# Interface edits in a minibinder against a bAvd-like domain-containing protein

The binder covers a largely helical surface of a bAvd-like domain-containing protein from Bacteria candidate phyla. Aromatic and aliphatic side chains share this surface with basic and acidic patches. The binder is a helical miniprotein of 71 residues. All structures and binding outcomes here are computed predictions, not measurements.

Target sequence: MNNLDDMPLYISMYKLLKYLYLLVRNFRKEYKYTLGQTILECAWDVLDEIISANTVPNNEKSAIILSASASFDRLKSRLRMAHELKLIAHKQYAHIISQNEEIGKMLSGWYAWAQKQKSV

Starting binder sequence: MSFLELMDMVAAEDPRAKKLYDKIFVEDDYTKEEAKEMKRLQLEALEESGAELSEKEEKRMFAFFEMLINN

Backbone model:
């Protein structure tokens, strides 16, 4: 059994997801179950796709990692919207940007590695 | 019903859940037993209310608590 507890990308996304539940739960009611719910859905899509990519053979990983990156782009877009709507404070958003930068680098590196695995 | 909706309902209606919510999410200082208790309260509330989560939401709820309990 692969131990996701040792995968930095998984740990970082899990921590972000947990933080997002705290933030979204405090959104104004007009946005909590609309924009807020879609934020959580995008974050879950990234996590689910990381888990899926981790479980398949190396030569099949790149397509799933690409999908995870697309889900992550949707997440970032919705988080920016939430910040523009004043649902996320400036300090909170700065923290999220820092975490997103780390996650983005890990996704990009994993994708590049996985693309090389397609020829094996 | 979504996992978010369930969490809001349980925290609003049960002081035990509100306290556990604060330990898990606000303080980030909780035990495995506290995470298990929060899971139990969520499941109890579903049963008592008769509400249902979609298969997707249910799987995500269980995965979320597994992550809390094992970390």
């Amino acid at each position: 059994m692969n131990n996701l507890d040792d995968m930095p990308l998984y740990i970082s996304m899990y921590k972000l997801l947990k933080y997002l539940y705290l933030l979204v739960r405090n959104f104004r009611k007009e946005y909590k179950y609309t924009l807020g719910q879609t934020i959580l859905e995008c974050a879950w899509d990234v996590l689910d796709e990381i888990i899926s990519a981790n479980t398949v053979p190396n030569n099949e990983k790149s397509a799933i990692i690409l999908s995870a990156s697309a889900s992550f782009d949707r997440l970032k877009s919705r988080l920016r919207m939430a910040h523009e709507l004043k649902l996320i404070a400036h300090k909170q958003y700065a923290h999220i940007i820092s975490q997103n930068e780390e996650i983005g680098k890990m996704l990009s590196g994993w994708y590049a590695w996985a693309q090389k695995q397609k020829s094996v | 019903m979504s996992f978010l909706e369930l969490m809001d309902m349980v925290a609003a209606e049960d002081p035990r859940a509100k306290k556990l919510y604060d330990k898990i999410f606000v303080e980030d200082d909780y035990t495995k037993e506290e995470a298990k208790e929060m899971k139990r309260l969520q499941l109890e509330a579903l049963e008592e209310s008769g509400a249902e989560l979609s298969e997707k939401e249910e799987k995500r709820m269980f995965a979320f608590f597994e992550m809390l309990i094992n970390n």

In the starting model, binder helix 1 lies against target Tyr21, Arg25 and Tyr33, helix 2 covers target Lys18 and Leu22, and helix 4 crosses target Tyr14 and Trp44. Each variant is made from, and compared with, the working design, meaning the best design up to that point. Edits always refer to binder positions.

## 1. S2T+E5Q+N70K

In the S2T+E5Q+N70K variant, predicted recognition of the target is better. Binder Lys70, in helix 4, forms a salt bridge with target Asp5, where asparagine had no stable partner. Binder Thr2 keeps the hydrogen bond to target Gln37 and adds packing, while Gln5 still rests on target Tyr33. Binder Lys56 and Arg60 also gain salt bridges to target Glu41. Better charge pairing may explain the gain, though no edit is isolated. All three are carried forward.

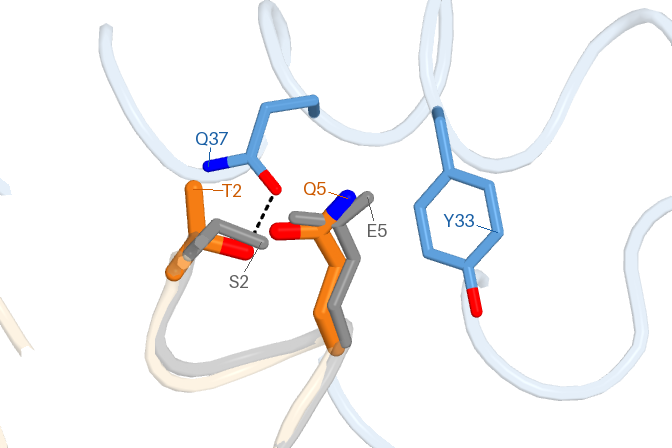
S2T and E5Q beside target Tyr33 and Gln37, with old side chains in gray, new ones in orange and target residues in blue. Only one of the repeated predictions is pictured each time, with dashes for its possible hydrogen bonds; the text goes by what most predictions agree on, which may be fewer bonds.

## 2. Q42N+N71F

With Q42N+N71F in place, the binder is predicted to bind better. Its last residue, previously without a lasting contact, now lays a phenyl ring against target Asp5, Tyr10, Ile11 and Tyr14, and binder Phe64 gains contact with target Leu17. Binder position 42, in helix 3, stays off the interface, so covering this largely hydrophobic patch is the likelier cause. Both edits enter the working design.

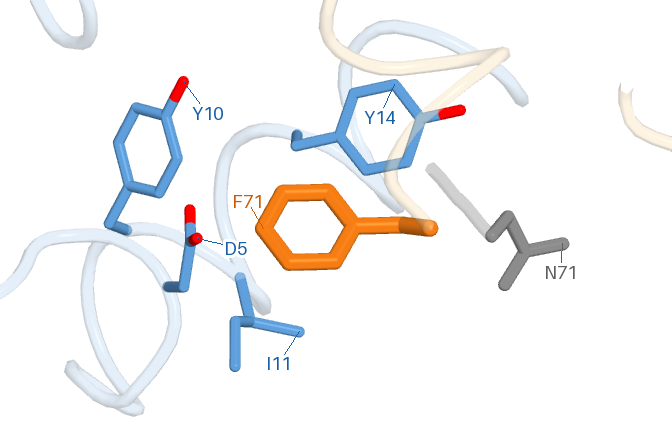
N71F with target Asp5, Tyr10, Ile11 and Tyr14.

## 3. A12I+M67E+L68A

In the A12I+M67E+L68A variant, the modelled interaction is greatly weakened. In helix 4, binder Glu67 hydrogen-bonds to target Tyr10 but loses methionine's contact with Trp44 and brings a negative charge near Asp5. Binder Ala68 no longer reaches target Lys18, and Ile12 makes no stable contact. Lost hydrophobic packing and charge repulsion probably both contribute. The edits are dropped.

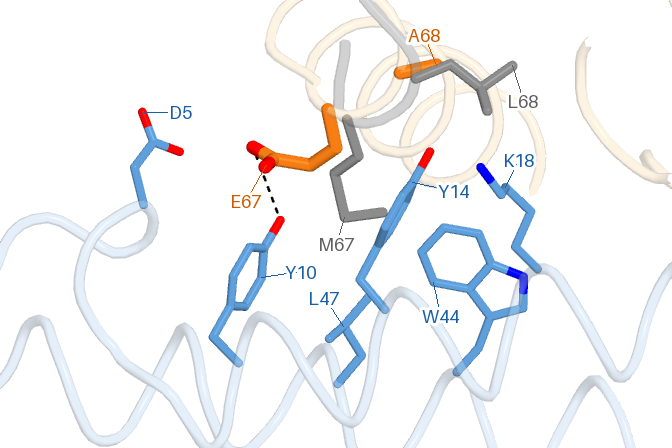
M67E and L68A with target Asp5, Tyr10, Tyr14, Lys18 and Trp44.

## 4. Q5N+K56E+K70V

Introduced into the working design, Q5N+K56E+K70V produces a predicted loss in binding. Helix 4 gives up its lysine salt bridges to target Glu41 and Asp5, and binder Glu56 sits near the similarly charged target Asp48. Binder Asn5 keeps the contact with target Tyr33, which points to the charge changes as the probable cause. The working design stands.

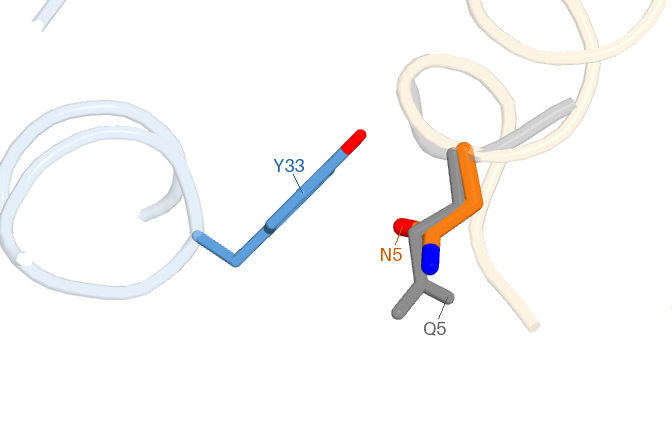
Q5N beside target Tyr33.

## 5. Q5M+F25L+F71W

In the Q5M+F25L+F71W variant, predicted recognition is about the same. Binder Trp71 still covers target Tyr10, Ile11 and Tyr14, and Met5 stays on target Tyr33. In helix 2, Leu25 only grazes the surface that phenylalanine covered. Shifted packing along helix 1 may offset that loss. None of the edits is kept.

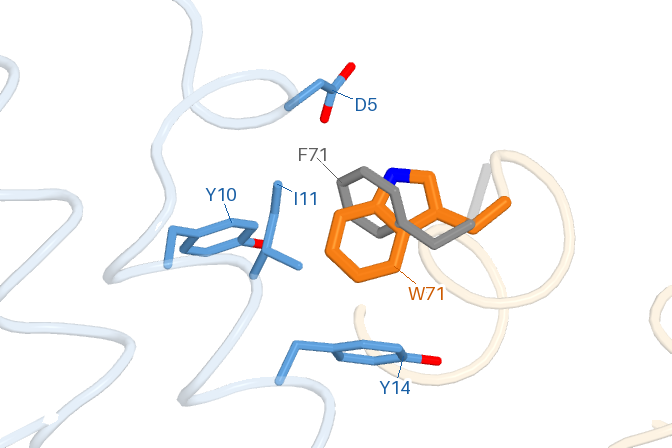
F71W with target Asp5, Tyr10, Ile11 and Tyr14.

## 6. D8V+D28E

With D8V+D28E in place, the binder is expected to bind far worse. Binder Asp8, in helix 1, pairs with target Arg25 and Lys32 and hydrogen-bonds to Tyr33, whereas valine keeps only packing against Arg25. Binder Glu28 retains its charge but loses the loop's salt bridge to target Lys18. Leaving these basic residues unpaired plausibly explains the loss, and both edits are discarded.

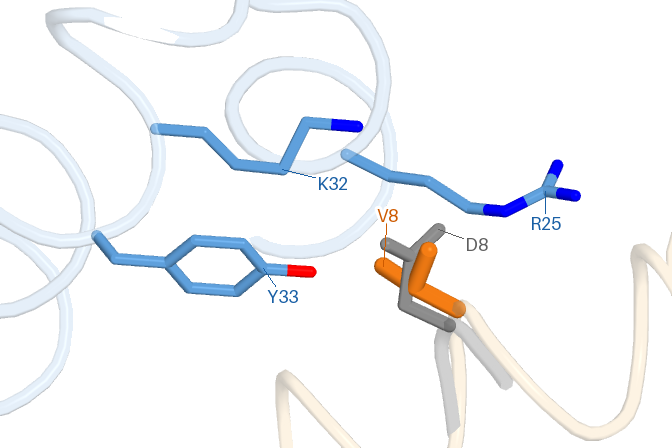
D8V with target Arg25, Lys32 and Tyr33.

## 7. D8E+R60K

In the D8E+R60K variant, the computed interaction is roughly preserved. Binder Glu8 keeps the polar links to target Lys32 and Tyr33, though not the salt bridge to Arg25. In helix 4, Lys60 still lies on target Trp44 but lacks arginine's salt bridges to Glu41, Asp45 and Asp48, suggesting that these are dispensable here. The working design is unchanged.

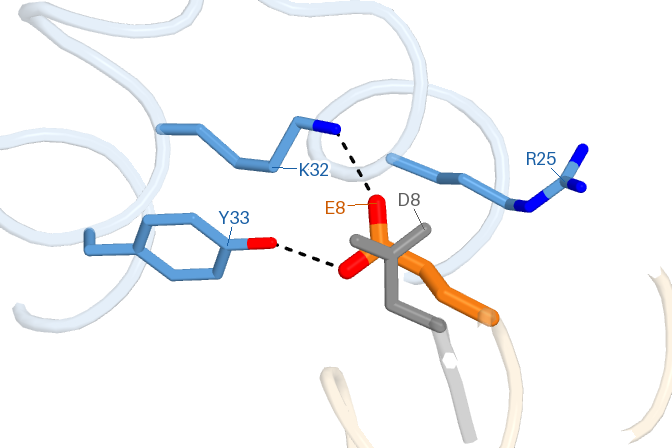
D8E with target Arg25, Lys32 and Tyr33.

## 8. Y30F+R60Q+L68I

Introducing Y30F+R60Q+L68I lowers predicted binding. Binder Gln60 stays on target Trp44 without salt bridges. Binder Ile68 meets target Tyr14 instead of Lys18, which the binder's loop residue Phe30 now touches. Because variant 7 tolerates losing the same bridges at position 60, they are unlikely to explain this result alone. The edits are not retained.

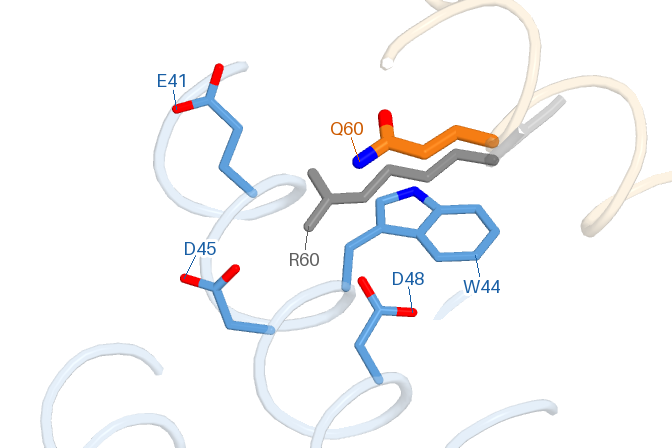
R60Q with target Glu41, Trp44, Asp45 and Asp48.

## 9. Q5E+Y30S+F71H

In the Q5E+Y30S+F71H variant, predicted recognition is poorer. Binder His71 touches only target Asp5, giving up Tyr10, Ile11 and Tyr14, and binder Phe64 loses target Leu17 and Tyr21. Binder Glu5 remains on target Tyr33, while Ser30 forfeits only marginal contacts. The smaller, more polar histidine ring seems a poor match for the hydrophobic patch. The variant is set aside.

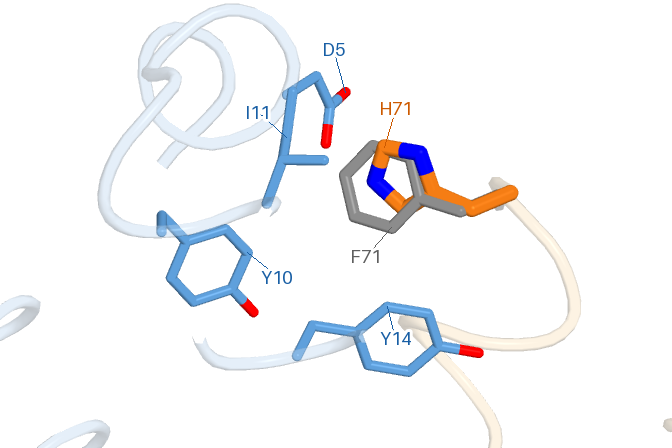
F71H with target Asp5, Tyr10, Ile11 and Tyr14.

## 10. D8W+R60N+L68E

With D8W+R60N+L68E in place, the binder is predicted to bind far worse. Its placement on the target is too uncertain to assign new contacts. The edits remove the acid facing target Arg25 and Lys32, the arginine over target Trp44 and the leucine against target Lys18, so several regions may be disrupted at once. None is carried forward.

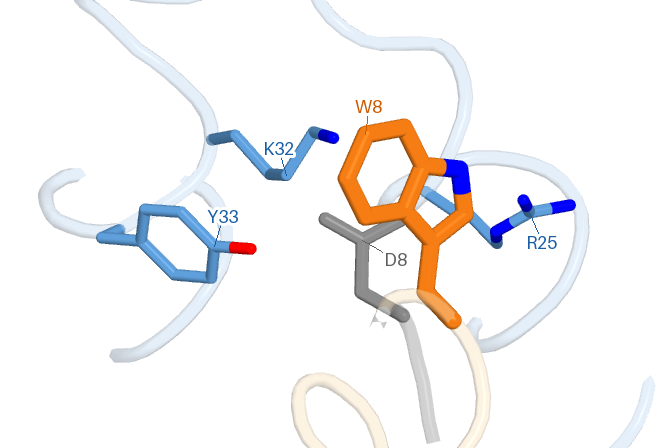
D8W near target Arg25, Lys32 and Tyr33, with the variant superimposed on the working design's pose.

## 11. A63L+F64H+K70V

In the A63L+F64H+K70V variant, the modelled interaction is much weaker. Binder Phe64, in helix 4, spans target Leu17, Lys18, Tyr21 and Trp44, but histidine reaches only Trp44. Binder Leu63 touches that tryptophan as alanine did, and Val70 cannot form the salt bridge to target Asp5. Reduced central packing probably compounds the lost charge pair. The working design stands.

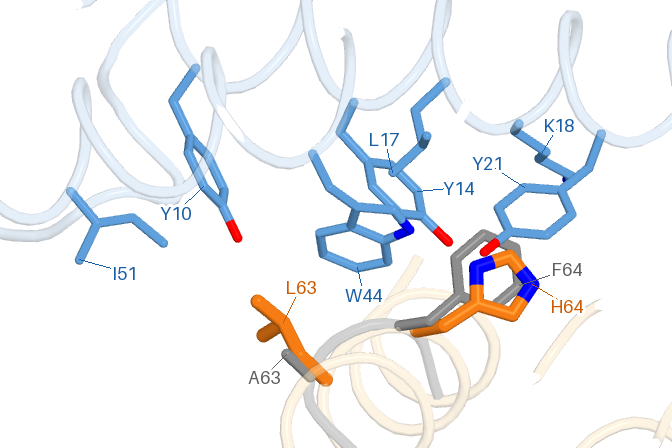
F64H and A63L among target residues including Leu17, Lys18, Tyr21 and Trp44.

## 12. L4F+R60E

Introduced into the working design, L4F+R60E produces little net change in predicted binding. In helix 1, Phe4 adds contacts with target Arg25 and Lys32 while leaving Gln37. Binder Glu60 loses arginine's salt bridges but stays on target Trp44, and Lys56 loses its bridge to target Glu41. Either these charge pairs matter little or the larger Phe4 compensates. Neither edit is kept.

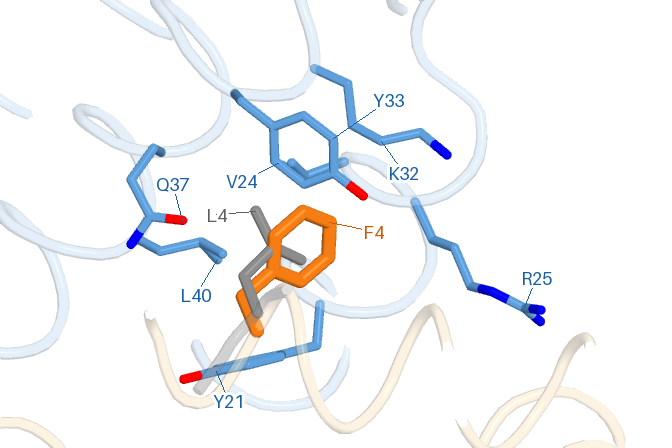
L4F with target Tyr21, Val24, Arg25, Lys32, Tyr33, Gln37 and Leu40.

## 13. D28R+F64M+M67Q

In the D28R+F64M+M67Q variant, predicted recognition is far poorer. Binder Arg28 cannot pair with target Lys18, which also loses its hydrogen bond to the backbone of binder Ile24. Binder Gln67 keeps target Tyr14 but not Tyr10 or Trp44. Met64 retains all of phenylalanine's partners, making the other edits the likelier causes. All are dropped.

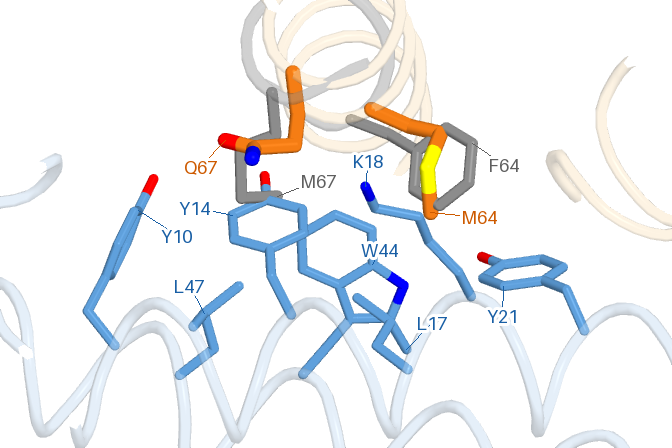
F64M and M67Q with target Tyr10, Tyr14, Leu17, Lys18, Tyr21 and Trp44.

## 14. E57D+R60F

With E57D+R60F in place, the binder is expected to bind much worse. In helix 4, Asp57 remains close to the like charge of target Glu41, and Phe60 lies on target Trp44 without salt bridges. Binder Phe64 also loses target Leu17. A rigid ring may fit position 60 poorly, but the contacts do not explain so large a loss. The variant is discarded.

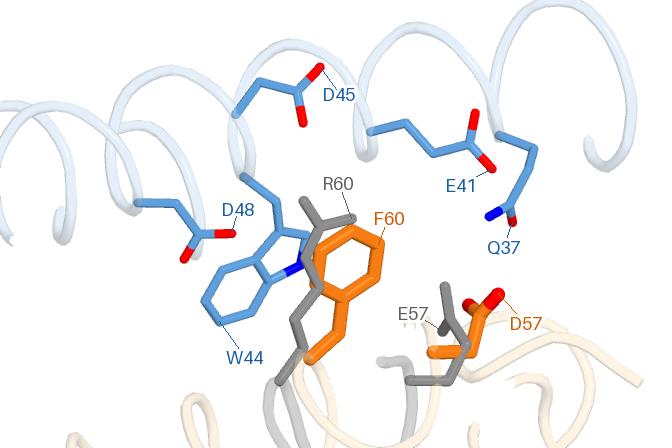
R60F and E57D with target Gln37, Glu41, Trp44, Asp45 and Asp48.

## 15. L4M+R60Y

In the L4M+R60Y variant, the computed interaction is weakened. Binder Met4 keeps most of leucine's partners, while Tyr60 retains only target Trp44. Binder Phe64 again loses target Leu17, and hydrogen bonds from binder Thr2 and Asp8 disappear. New polar contacts from helix 4 apparently fail to compensate. The working design is unchanged.

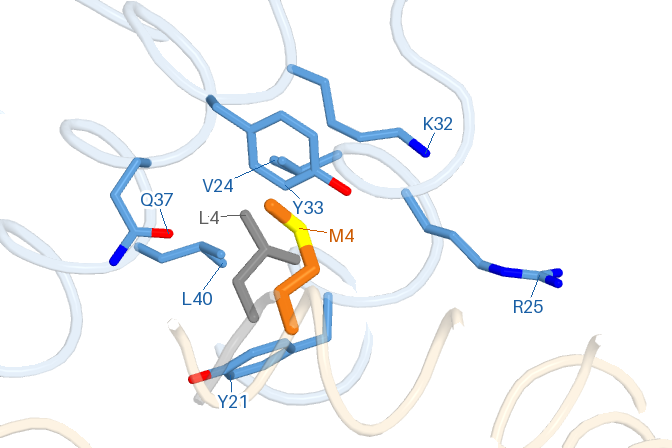
L4M among target residues including Tyr21, Val24, Lys32, Tyr33 and Leu40.

## 16. F3L+K70R

Introducing F3L+K70R leaves predicted binding about the same. Binder Leu3, in helix 1, meets target Tyr21 as phenylalanine did, and Arg70 preserves the salt bridge to target Asp5. Each replacement appears to supply the relevant chemistry, a nonpolar surface in one case and a positive charge in the other. The variant is not adopted.

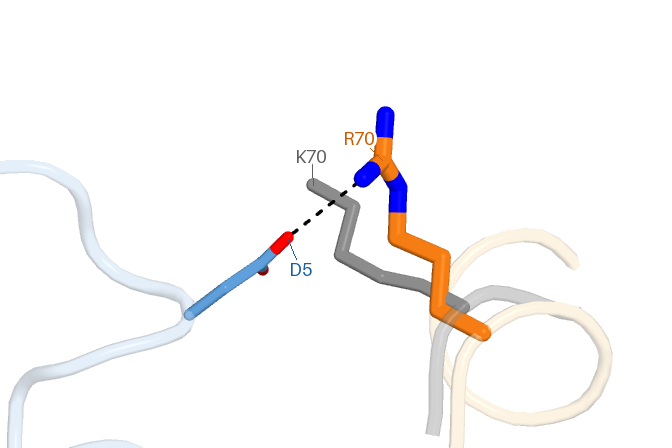
K70R beside target Asp5.

## 17. Y21A+K56Y

In the Y21A+K56Y variant, predicted recognition is much poorer. The binder's own Tyr21, in helix 2, covers target Leu22 and Arg25, whereas alanine scarcely reaches Arg25. Binder Tyr56 loses the salt bridge to target Glu41, and some helix 1 packing goes too. Since variant 12 tolerates losing that bridge, the missing ring may matter more. Both edits are dropped.

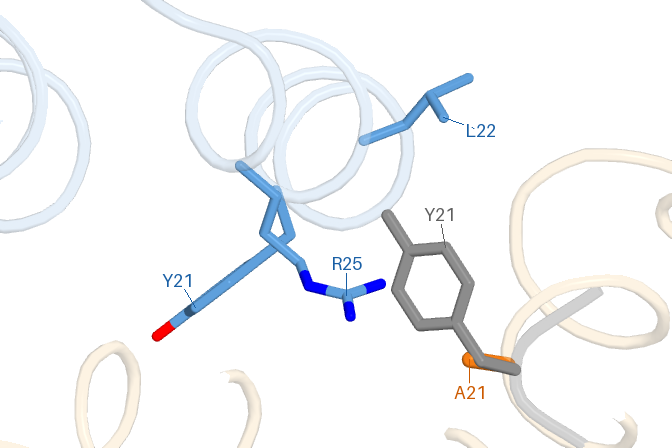
Binder edit Y21A with target Tyr21, Leu22 and Arg25.

## 18. I24L+K56L+K70E

With I24L+K56L+K70E in place, the binder is predicted to bind far worse. Binder Leu24, in helix 2, preserves the hydrogen bond to target Lys18, which uses the backbone. Binder Leu56 and Glu70, however, disengage from target Glu41 and Asp5. Removing positive charge opposite these acids is the likely cost, as in variant 4. The working design stands.

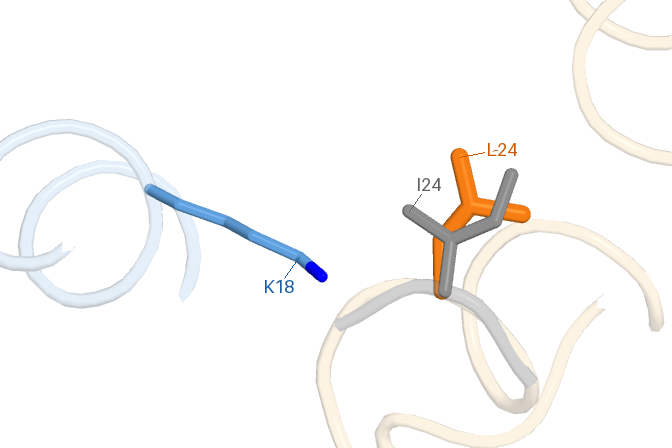
I24L beside target Lys18.

## 19. F3L+Y21W+F62Y

In the F3L+Y21W+F62Y variant, the modelled interaction is strengthened. Binder Trp21 keeps target Leu22 and Arg25 and extends to target Tyr21, which binder Leu3 and now Met7 also touch. Binder Tyr62, in helix 4, makes no stable contact. F3L also appears in the neutral variant 16, so the broader indole ring is the likeliest contributor, although it is not tested alone. All three edits are carried forward.

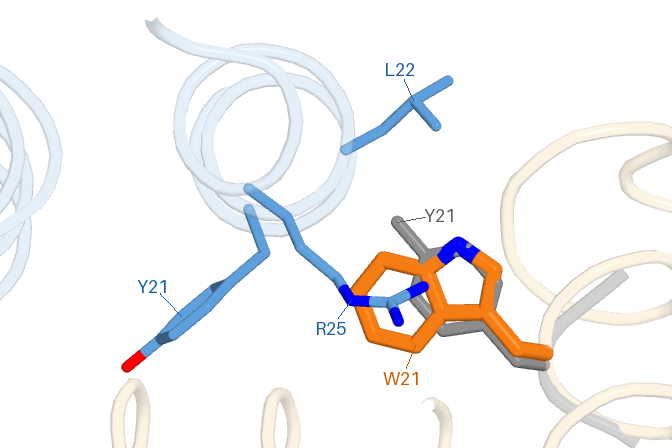
Binder edit Y21W with target Tyr21, Leu22 and Arg25.

## Final design

Variant 19 is the best design overall, combining S2T+F3L+E5Q+Y21W+Q42N+F62Y+N70K+N71F. It is predicted to bind far better than the starting design, and its interface is modelled with confidence.

Final binder sequence: MTLLQLMDMVAAEDPRAKKLWDKIFVEDDYTKEEAKEMKRLNLEALEESGAELSEKEEKRMYAFFEMLIKF

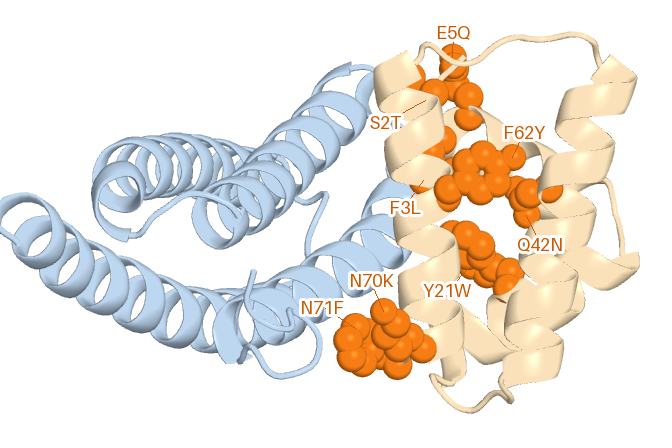
The final complex, with the target in pale blue, the binder in pale orange and side chains that differ from the start as orange spheres.

## What the target wants from a binder

Every variant combines edits, so preferences at single positions are inferences. The predictions favor broad hydrophobic coverage of the target's aromatic residues. Binder Phe64 and Met67 cover the region around target Tyr14, Leu17 and Trp44, and the contact between Phe64 and Leu17 disappears in many poorer variants. Phenylalanine or tryptophan suits binder position 71, over target Tyr10, Ile11 and Tyr14. Around target Tyr21, the predictions favor a large aromatic residue at binder position 21 and a bulky nonpolar one at position 4.

They also favor complementary charges: an acid at binder position 8 for target Arg25 and Lys32, aspartate at 28 for target Lys18, lysine or arginine at 70 for target Asp5 and, less certainly, lysine at 56 for target Glu41. Binder position 60 appears best served by a long, flexible, charged side chain over target Trp44, even without salt bridges.

The predictions argue against polar replacements at binder positions 64, 67 and 71, a small residue at 21, aromatic rings at 60, a nonpolar residue at 8, and removing the positive charges at 56 and 70 together.